Biochemist: The target is an S1 motif domain-containing protein from Actinomycetes: MSWTEFENTHTVGDIIEGVVAGTVPFGSWVEYLGVTGLVYQRQLPVGTTVSVRITNIDQDRQRFSLQEL

The starting antibody Fv, numbered sequentially along each chain, is: VH: QVQLQQSGAELARPGASVKLSCKASGYTFTDHLINWVKQRTGQGLEWIGEIDPKYGITYYNEKFKGKATLTADKSSSTAYMQLSSLTSEDSAVYFCTRNADYDYYEGPIFAYWGQGTLVTVSA VL: QAVVTQESALTTSPGETVTLTCRSSTGAVTDRHYANWVQEKPDHLFTGLIGGTSDRLPGVPARFSGSLIGDKAALTITGAQTEDEAIYFCALLGEDPVVFGGGTKLTVL

Structural biologist: Every structure and binding effect we discuss is computed, not measured.

Biochemist: Would heavy-chain K54R help or hurt the interaction with the target?

Structural biologist: Neither, by the prediction, so the starting design remains the current lead. In CDR-H2, lysine and arginine both lie against target R42 and form a salt bridge with target E68. Arginine also puts its positive charge close to R42's, and heavy-chain D52 stops packing on that residue.

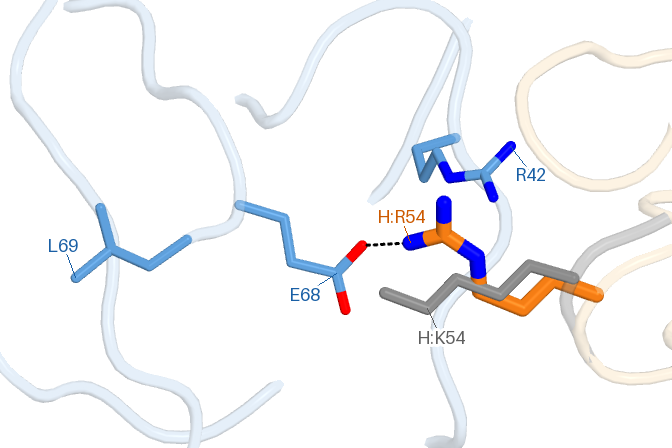
Heavy-chain K54R near target R42, E68 and L69, with the old side chain gray, the new one orange and the target's residues blue. Dashes in these pictures mark polar contacts in a single prediction; some don't hold up in repeat predictions, and the text doesn't count them.

Biochemist: Does heavy-chain E50V give the target a stronger partner than the current lead?

Structural biologist: Yes, a stronger predicted partner, and it becomes the current lead. This CDR-H2 glutamate touches target P25 and hydrogen-bonds to target Q43; valine keeps only the P25 contact. A small hydrophobic group may suit the proline ring better than a charge that is costly to strip of water.

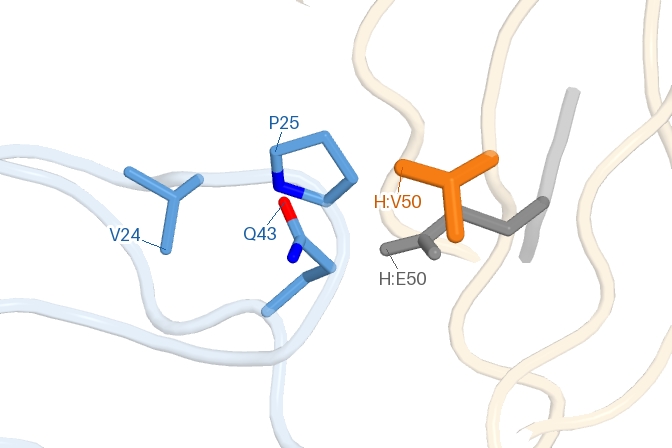
Heavy-chain E50V with target V24, P25 and Q43.

Biochemist: With that valine in place, does heavy-chain K54R sacrifice binding strength?

Structural biologist: No, predicted strength is preserved, and the current lead stands. Here lysine only packs against target R42. Arginine adds a salt bridge to target E68, but repulsion from R42 may cancel the benefit.

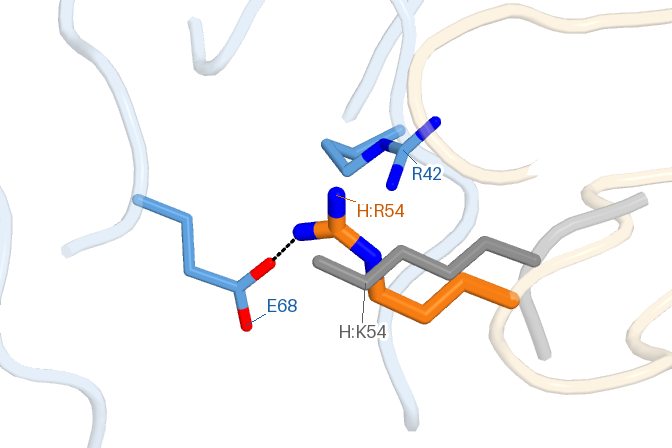
Heavy-chain K54R with target R42 and E68.

Biochemist: How would you characterise the impact of heavy-chain Y59H on the bound state?

Structural biologist: The modelled bound state is essentially unaltered, so we keep tyrosine. It rests on target T23 and V24 from CDR-H2, whereas histidine only grazes target T23 and Q43. That packing seems to contribute little in this design.

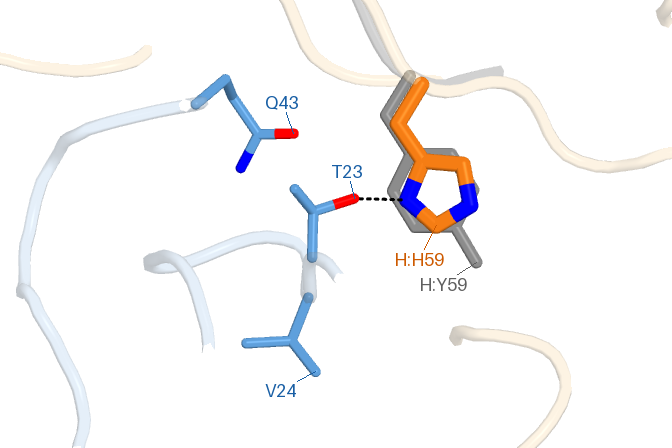
Heavy-chain Y59H with target T23, V24 and Q43.

Biochemist: Would heavy-chain Y105P together with light-chain Y34T help or hurt?

Structural biologist: Hurt, the prediction says, so both are dropped. The CDR-H3 tyrosine packs against target R63 and S65, and the CDR-L1 tyrosine against target F26. Proline merely brushes target Y40, and threonine hardly reaches F26. Losing two broad aromatic surfaces probably costs packing, though we cannot apportion the blame.

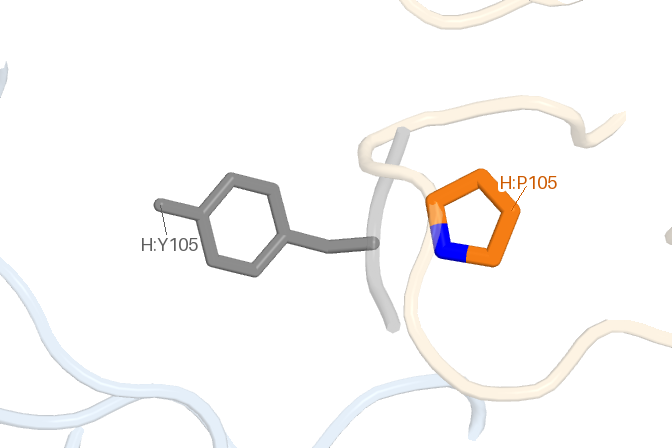
Heavy-chain Y105P, with the old binder laid onto the new pose and no target residue close enough to draw.

Biochemist: Do heavy-chain Y104F and E106L give the target a stronger partner?

Structural biologist: No, an equivalent one is predicted, and neither is kept. In CDR-H3, position 104 goes from skimming target Y40 and N56 to packing on N56, with a backbone hydrogen bond. Glutamate 106 forms a salt bridge with target R61 but sits near the like-charged target D58; leucine instead lies against target F26 and Y40. Hydrophobic contact apparently substitutes for mixed electrostatics.

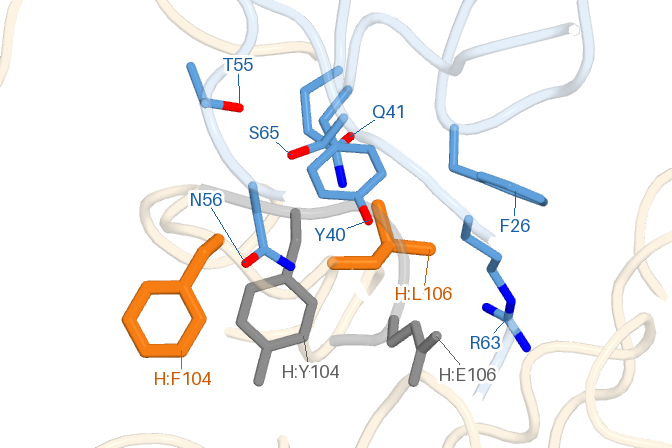
Heavy-chain Y104F and E106L with target F26, Y40, N56 and neighbouring residues.

Biochemist: Does combining heavy-chain K54R and I109T sacrifice binding strength?

Structural biologist: No, predicted strength improves greatly, making this the current lead. Arginine again bridges to target E68 beside target R42. In CDR-H3, isoleucine 109 packs on target F26, while threonine makes no lasting contact. However, heavy-chain P108 now settles against target F26 and Y40, and heavy-chain E106 hydrogen-bonds to target T55. Since K54R alone changes little, I suspect the threonine lets the loop seat better, perhaps only in combination with the arginine.

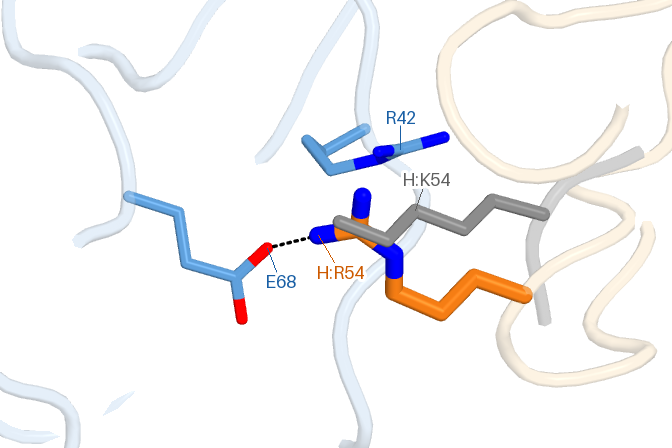
Heavy-chain K54R with target R42 and E68.

Biochemist: How does light-chain Y34F affect the bound state?

Structural biologist: Its computed stability is about the same, so tyrosine stays. Both rings pack against target F26 and Y40. Phenylalanine gives up the hydrogen bond to Y40, and light-chain D31 loses its salt bridge to target R61. The ring appears to matter more than its hydroxyl.

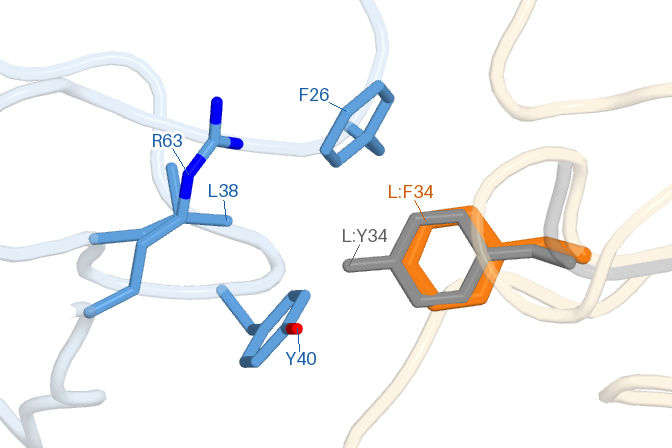
Light-chain Y34F with target F26, L38, Y40 and R63.

Biochemist: Would heavy-chain E106G help or hurt?

Structural biologist: It is predicted to hurt badly, and is discarded. Glutamate now packs on target Y40 and hydrogen-bonds to target T55 and S65; glycine scarcely meets target Y40 and Q41. Leucine is tolerated in the earlier pair, so the problem may be lost side-chain contact and a floppier loop more than lost charge.

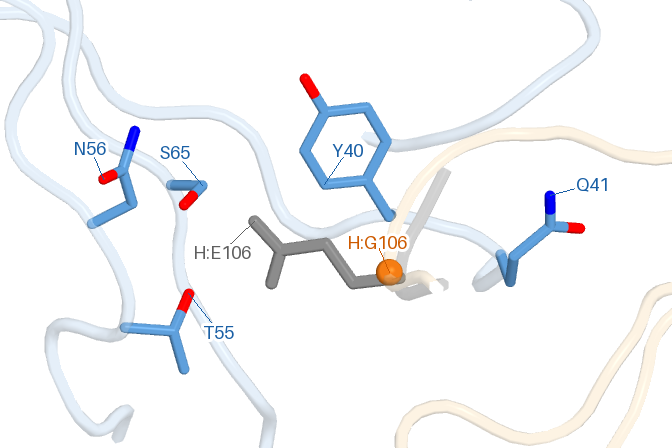
Heavy-chain E106G with target Y40, Q41, T55, N56 and S65.

Biochemist: Does heavy-chain H32W make a stronger partner than the current lead?

Structural biologist: Yes, a stronger one in the prediction, and it takes over as the current lead. The CDR-H1 histidine only grazes target R42, whereas tryptophan's larger ring packs against target Q41. Heavy-chain L33 gains contact with target F26 and a backbone hydrogen bond to Q41, and heavy-chain Y102 bonds to the backbone of target Y40. That tighter fit seems to outweigh packing lost at target P45 and Y40.

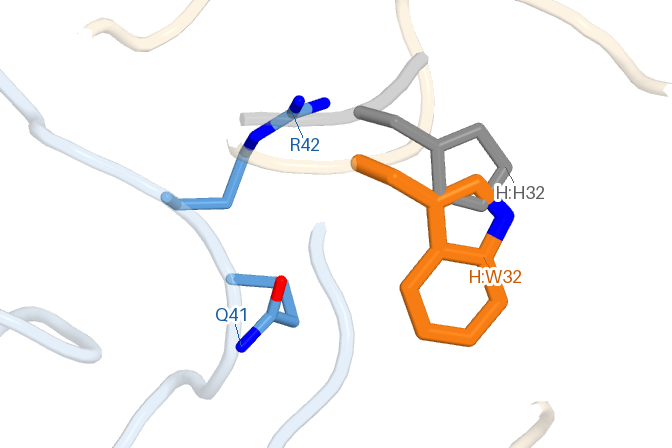
Heavy-chain H32W with target Q41 and R42.

Biochemist: Do heavy-chain R54Y and N99Y sacrifice binding strength?

Structural biologist: Yes, predicted strength is sacrificed, so neither carries forward. Tyrosine 54 still touches target R42 but loses the salt bridge to target E68. In CDR-H3, tyrosine 99 adds packing on target F26 but forfeits asparagine's hydrogen bond to target Q41, and heavy-chain Y102 loses its bond to the target backbone. The extra aromatic surface apparently cannot replace those polar contacts, though either mutation could be responsible.

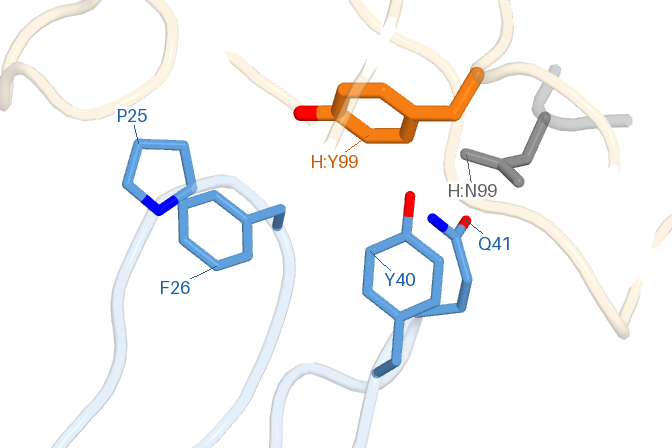
Heavy-chain N99Y with target P25, F26, Y40 and Q41.

Biochemist: What is the impact of heavy-chain I57Y on the bound state?

Structural biologist: The modelled bound state is destabilised, and isoleucine stays. Both residues pack against target Q43 and P45 from CDR-H2, so the local contacts don't explain it. Heavy-chain Y102 and light-chain Y34 both lose hydrogen bonds to target Y40, hinting that the added bulk disturbs the fit farther away.

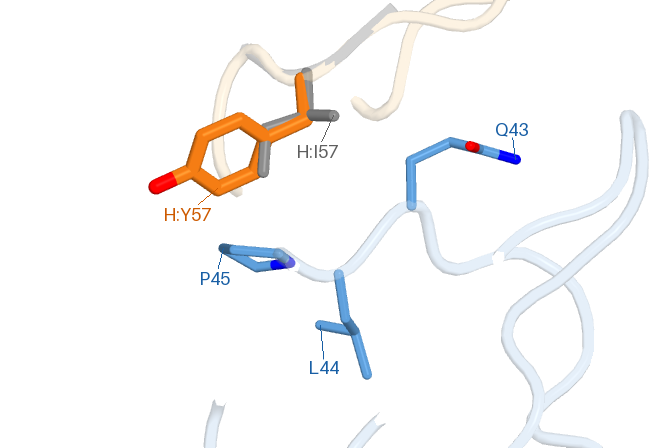
Heavy-chain I57Y with target Q43, L44 and P45.

Biochemist: Would heavy-chain D52N help or hurt?

Structural biologist: Hurt, by a wide predicted margin, so the current lead holds. This CDR-H2 aspartate packs on target R42 and Q43, forming a salt bridge with the first and a hydrogen bond to the second's backbone. Asparagine bonds only to the backbone of target Q41. The pose shifts, and several CDR-H1 contacts go. With size nearly unchanged, the negative charge looks like the anchor.

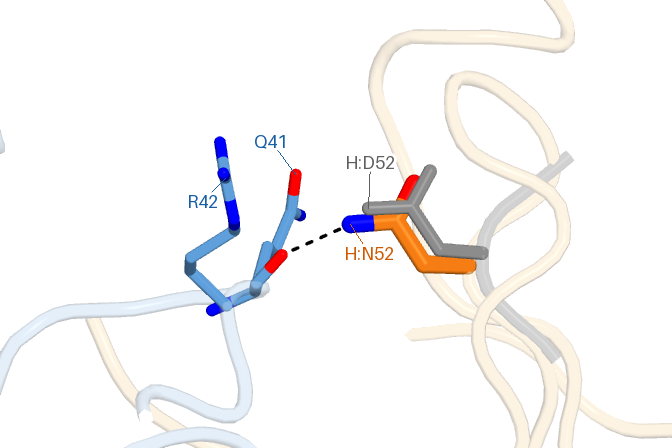
Heavy-chain D52N with target Q41 and R42, the old binder laid onto the new pose.

Biochemist: Do heavy-chain D31E and R54L give the target a stronger partner?

Structural biologist: No, a far weaker one is predicted, and both are left out. In CDR-H1, either acid at 31 only brushes target Q41 and R42. Leucine 54 keeps the R42 packing but cannot pair with target E68. Losing that positive charge may matter, but an earlier lysine does as well as arginine without the bridge, and D31E could share the blame.

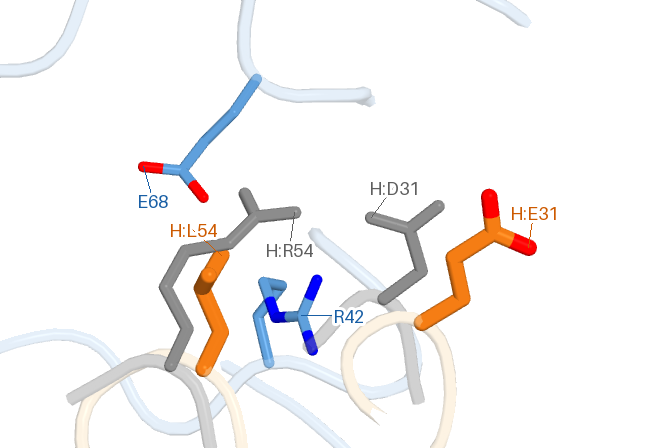
Heavy-chain D31E and R54L with target R42 and E68.

Biochemist: Does heavy-chain N99T sacrifice binding strength?

Structural biologist: Yes, a great deal of predicted strength, so asparagine stays. Threonine still touches target Q41 but no longer hydrogen-bonds to it. Heavy-chain L33 also loses its bond to Q41, and bonds to target S65 and R63 disappear. Asparagine's amide seems to organise a wider network, which the tyrosine design also disrupts.

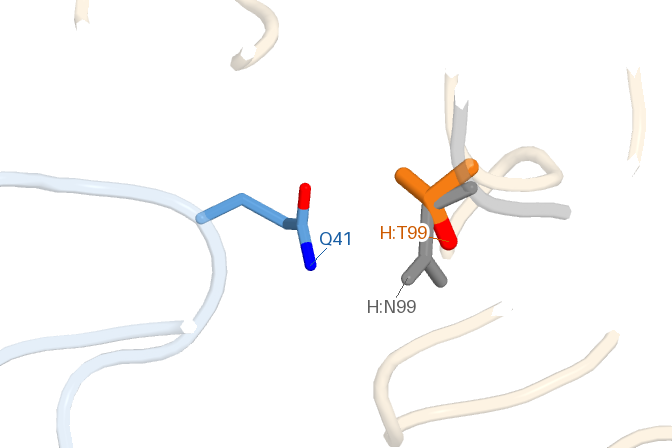
Heavy-chain N99T with target Q41.

Biochemist: How would you characterise the effect of heavy-chain Y59N with P108Y?

Structural biologist: The computed bound state is destabilised, and the pair is set aside. Tyrosine 59 now spans target T23, V24, P25 and Q43; asparagine offers just a hydrogen bond to Q43. Proline 108 fits against target F26 and Y40, while its replacement hardly reaches Y40. The pose moves and the salt bridge to target E68 breaks. Histidine's earlier tolerance at 59 makes the proline a suspect, but this design cannot separate them.

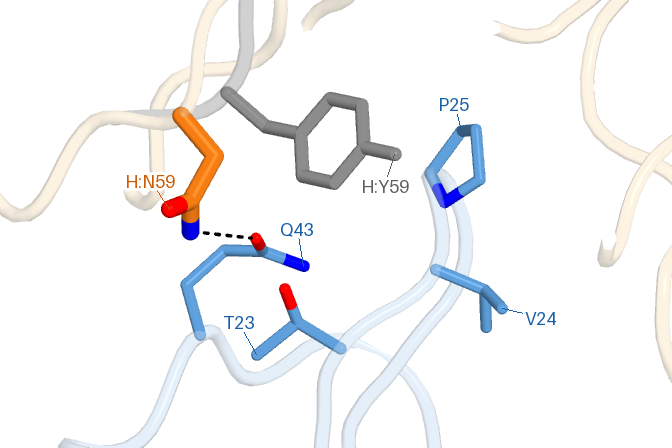
Heavy-chain Y59N with target T23, V24, P25 and Q43.

Biochemist: Would heavy-chain L33Y help or hurt?

Structural biologist: The prediction has it hurting severely, so leucine stays. From CDR-H1, leucine packs against target F26, Q41 and R42, with a backbone hydrogen bond to Q41. Tyrosine retains contact with F26 and Q41, including a hydrogen bond, but loses R42. The pose shifts, and heavy-chain T30, W32 and D52 all lose contacts. The ring is probably too large for this spot.

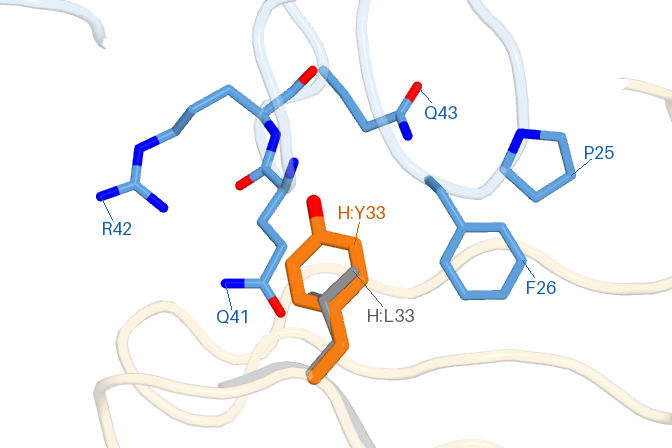
Heavy-chain L33Y with target P25, F26, Q41, R42 and Q43, the old binder laid onto the new pose.

Biochemist: Which design comes out best overall?

Structural biologist: The one carrying heavy-chain H32W, E50V, K54R and I109T, predicted to bind far better than the start, with a confidently modelled interface: VH: QVQLQQSGAELARPGASVKLSCKASGYTFTDWLINWVKQRTGQGLEWIGVIDPRYGITYYNEKFKGKATLTADKSSSTAYMQLSSLTSEDSAVYFCTRNADYDYYEGPTFAYWGQGTLVTVSA VL: QAVVTQESALTTSPGETVTLTCRSSTGAVTDRHYANWVQEKPDHLFTGLIGGTSDRLPGVPARFSGSLIGDKAALTITGAQTEDEAIYFCALLGEDPVVFGGGTKLTVL

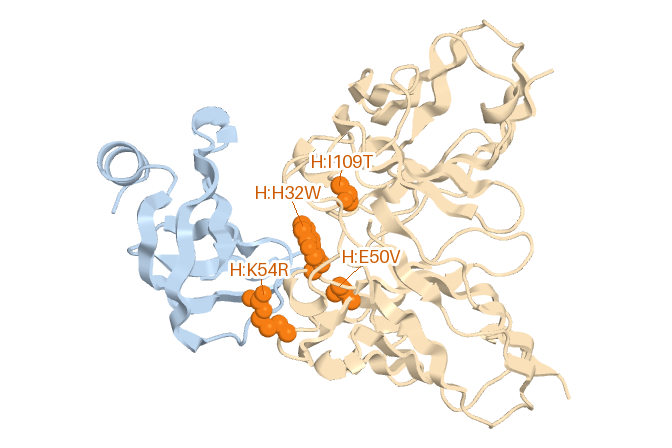
The whole final complex, with the target pale blue, the binder pale orange and the side chains that differ from the start as orange spheres.

Biochemist: So what does this target want from a binder?

Structural biologist: The predictions favor a close fit around target Q41, R42 and Q43. On the heavy chain, that means tryptophan at 32, leucine at 33, an acidic aspartate at 52 and a hydrogen-bonding asparagine at 99. Target P25 suits a small hydrophobe at heavy-chain 50, and target E68 probably suits a basic residue at heavy-chain 54.

Around target F26 and Y40, they favor an aromatic ring at light-chain 34, a substantial side chain at heavy-chain 106 and probably proline at heavy-chain 108, with threonine beside it at 109 in the design carrying heavy-chain R54. On the heavy chain, they argue against neutralising 52, stripping 106 to glycine, giving up the amide at 99, or putting a bulky tyrosine at 33 or 57.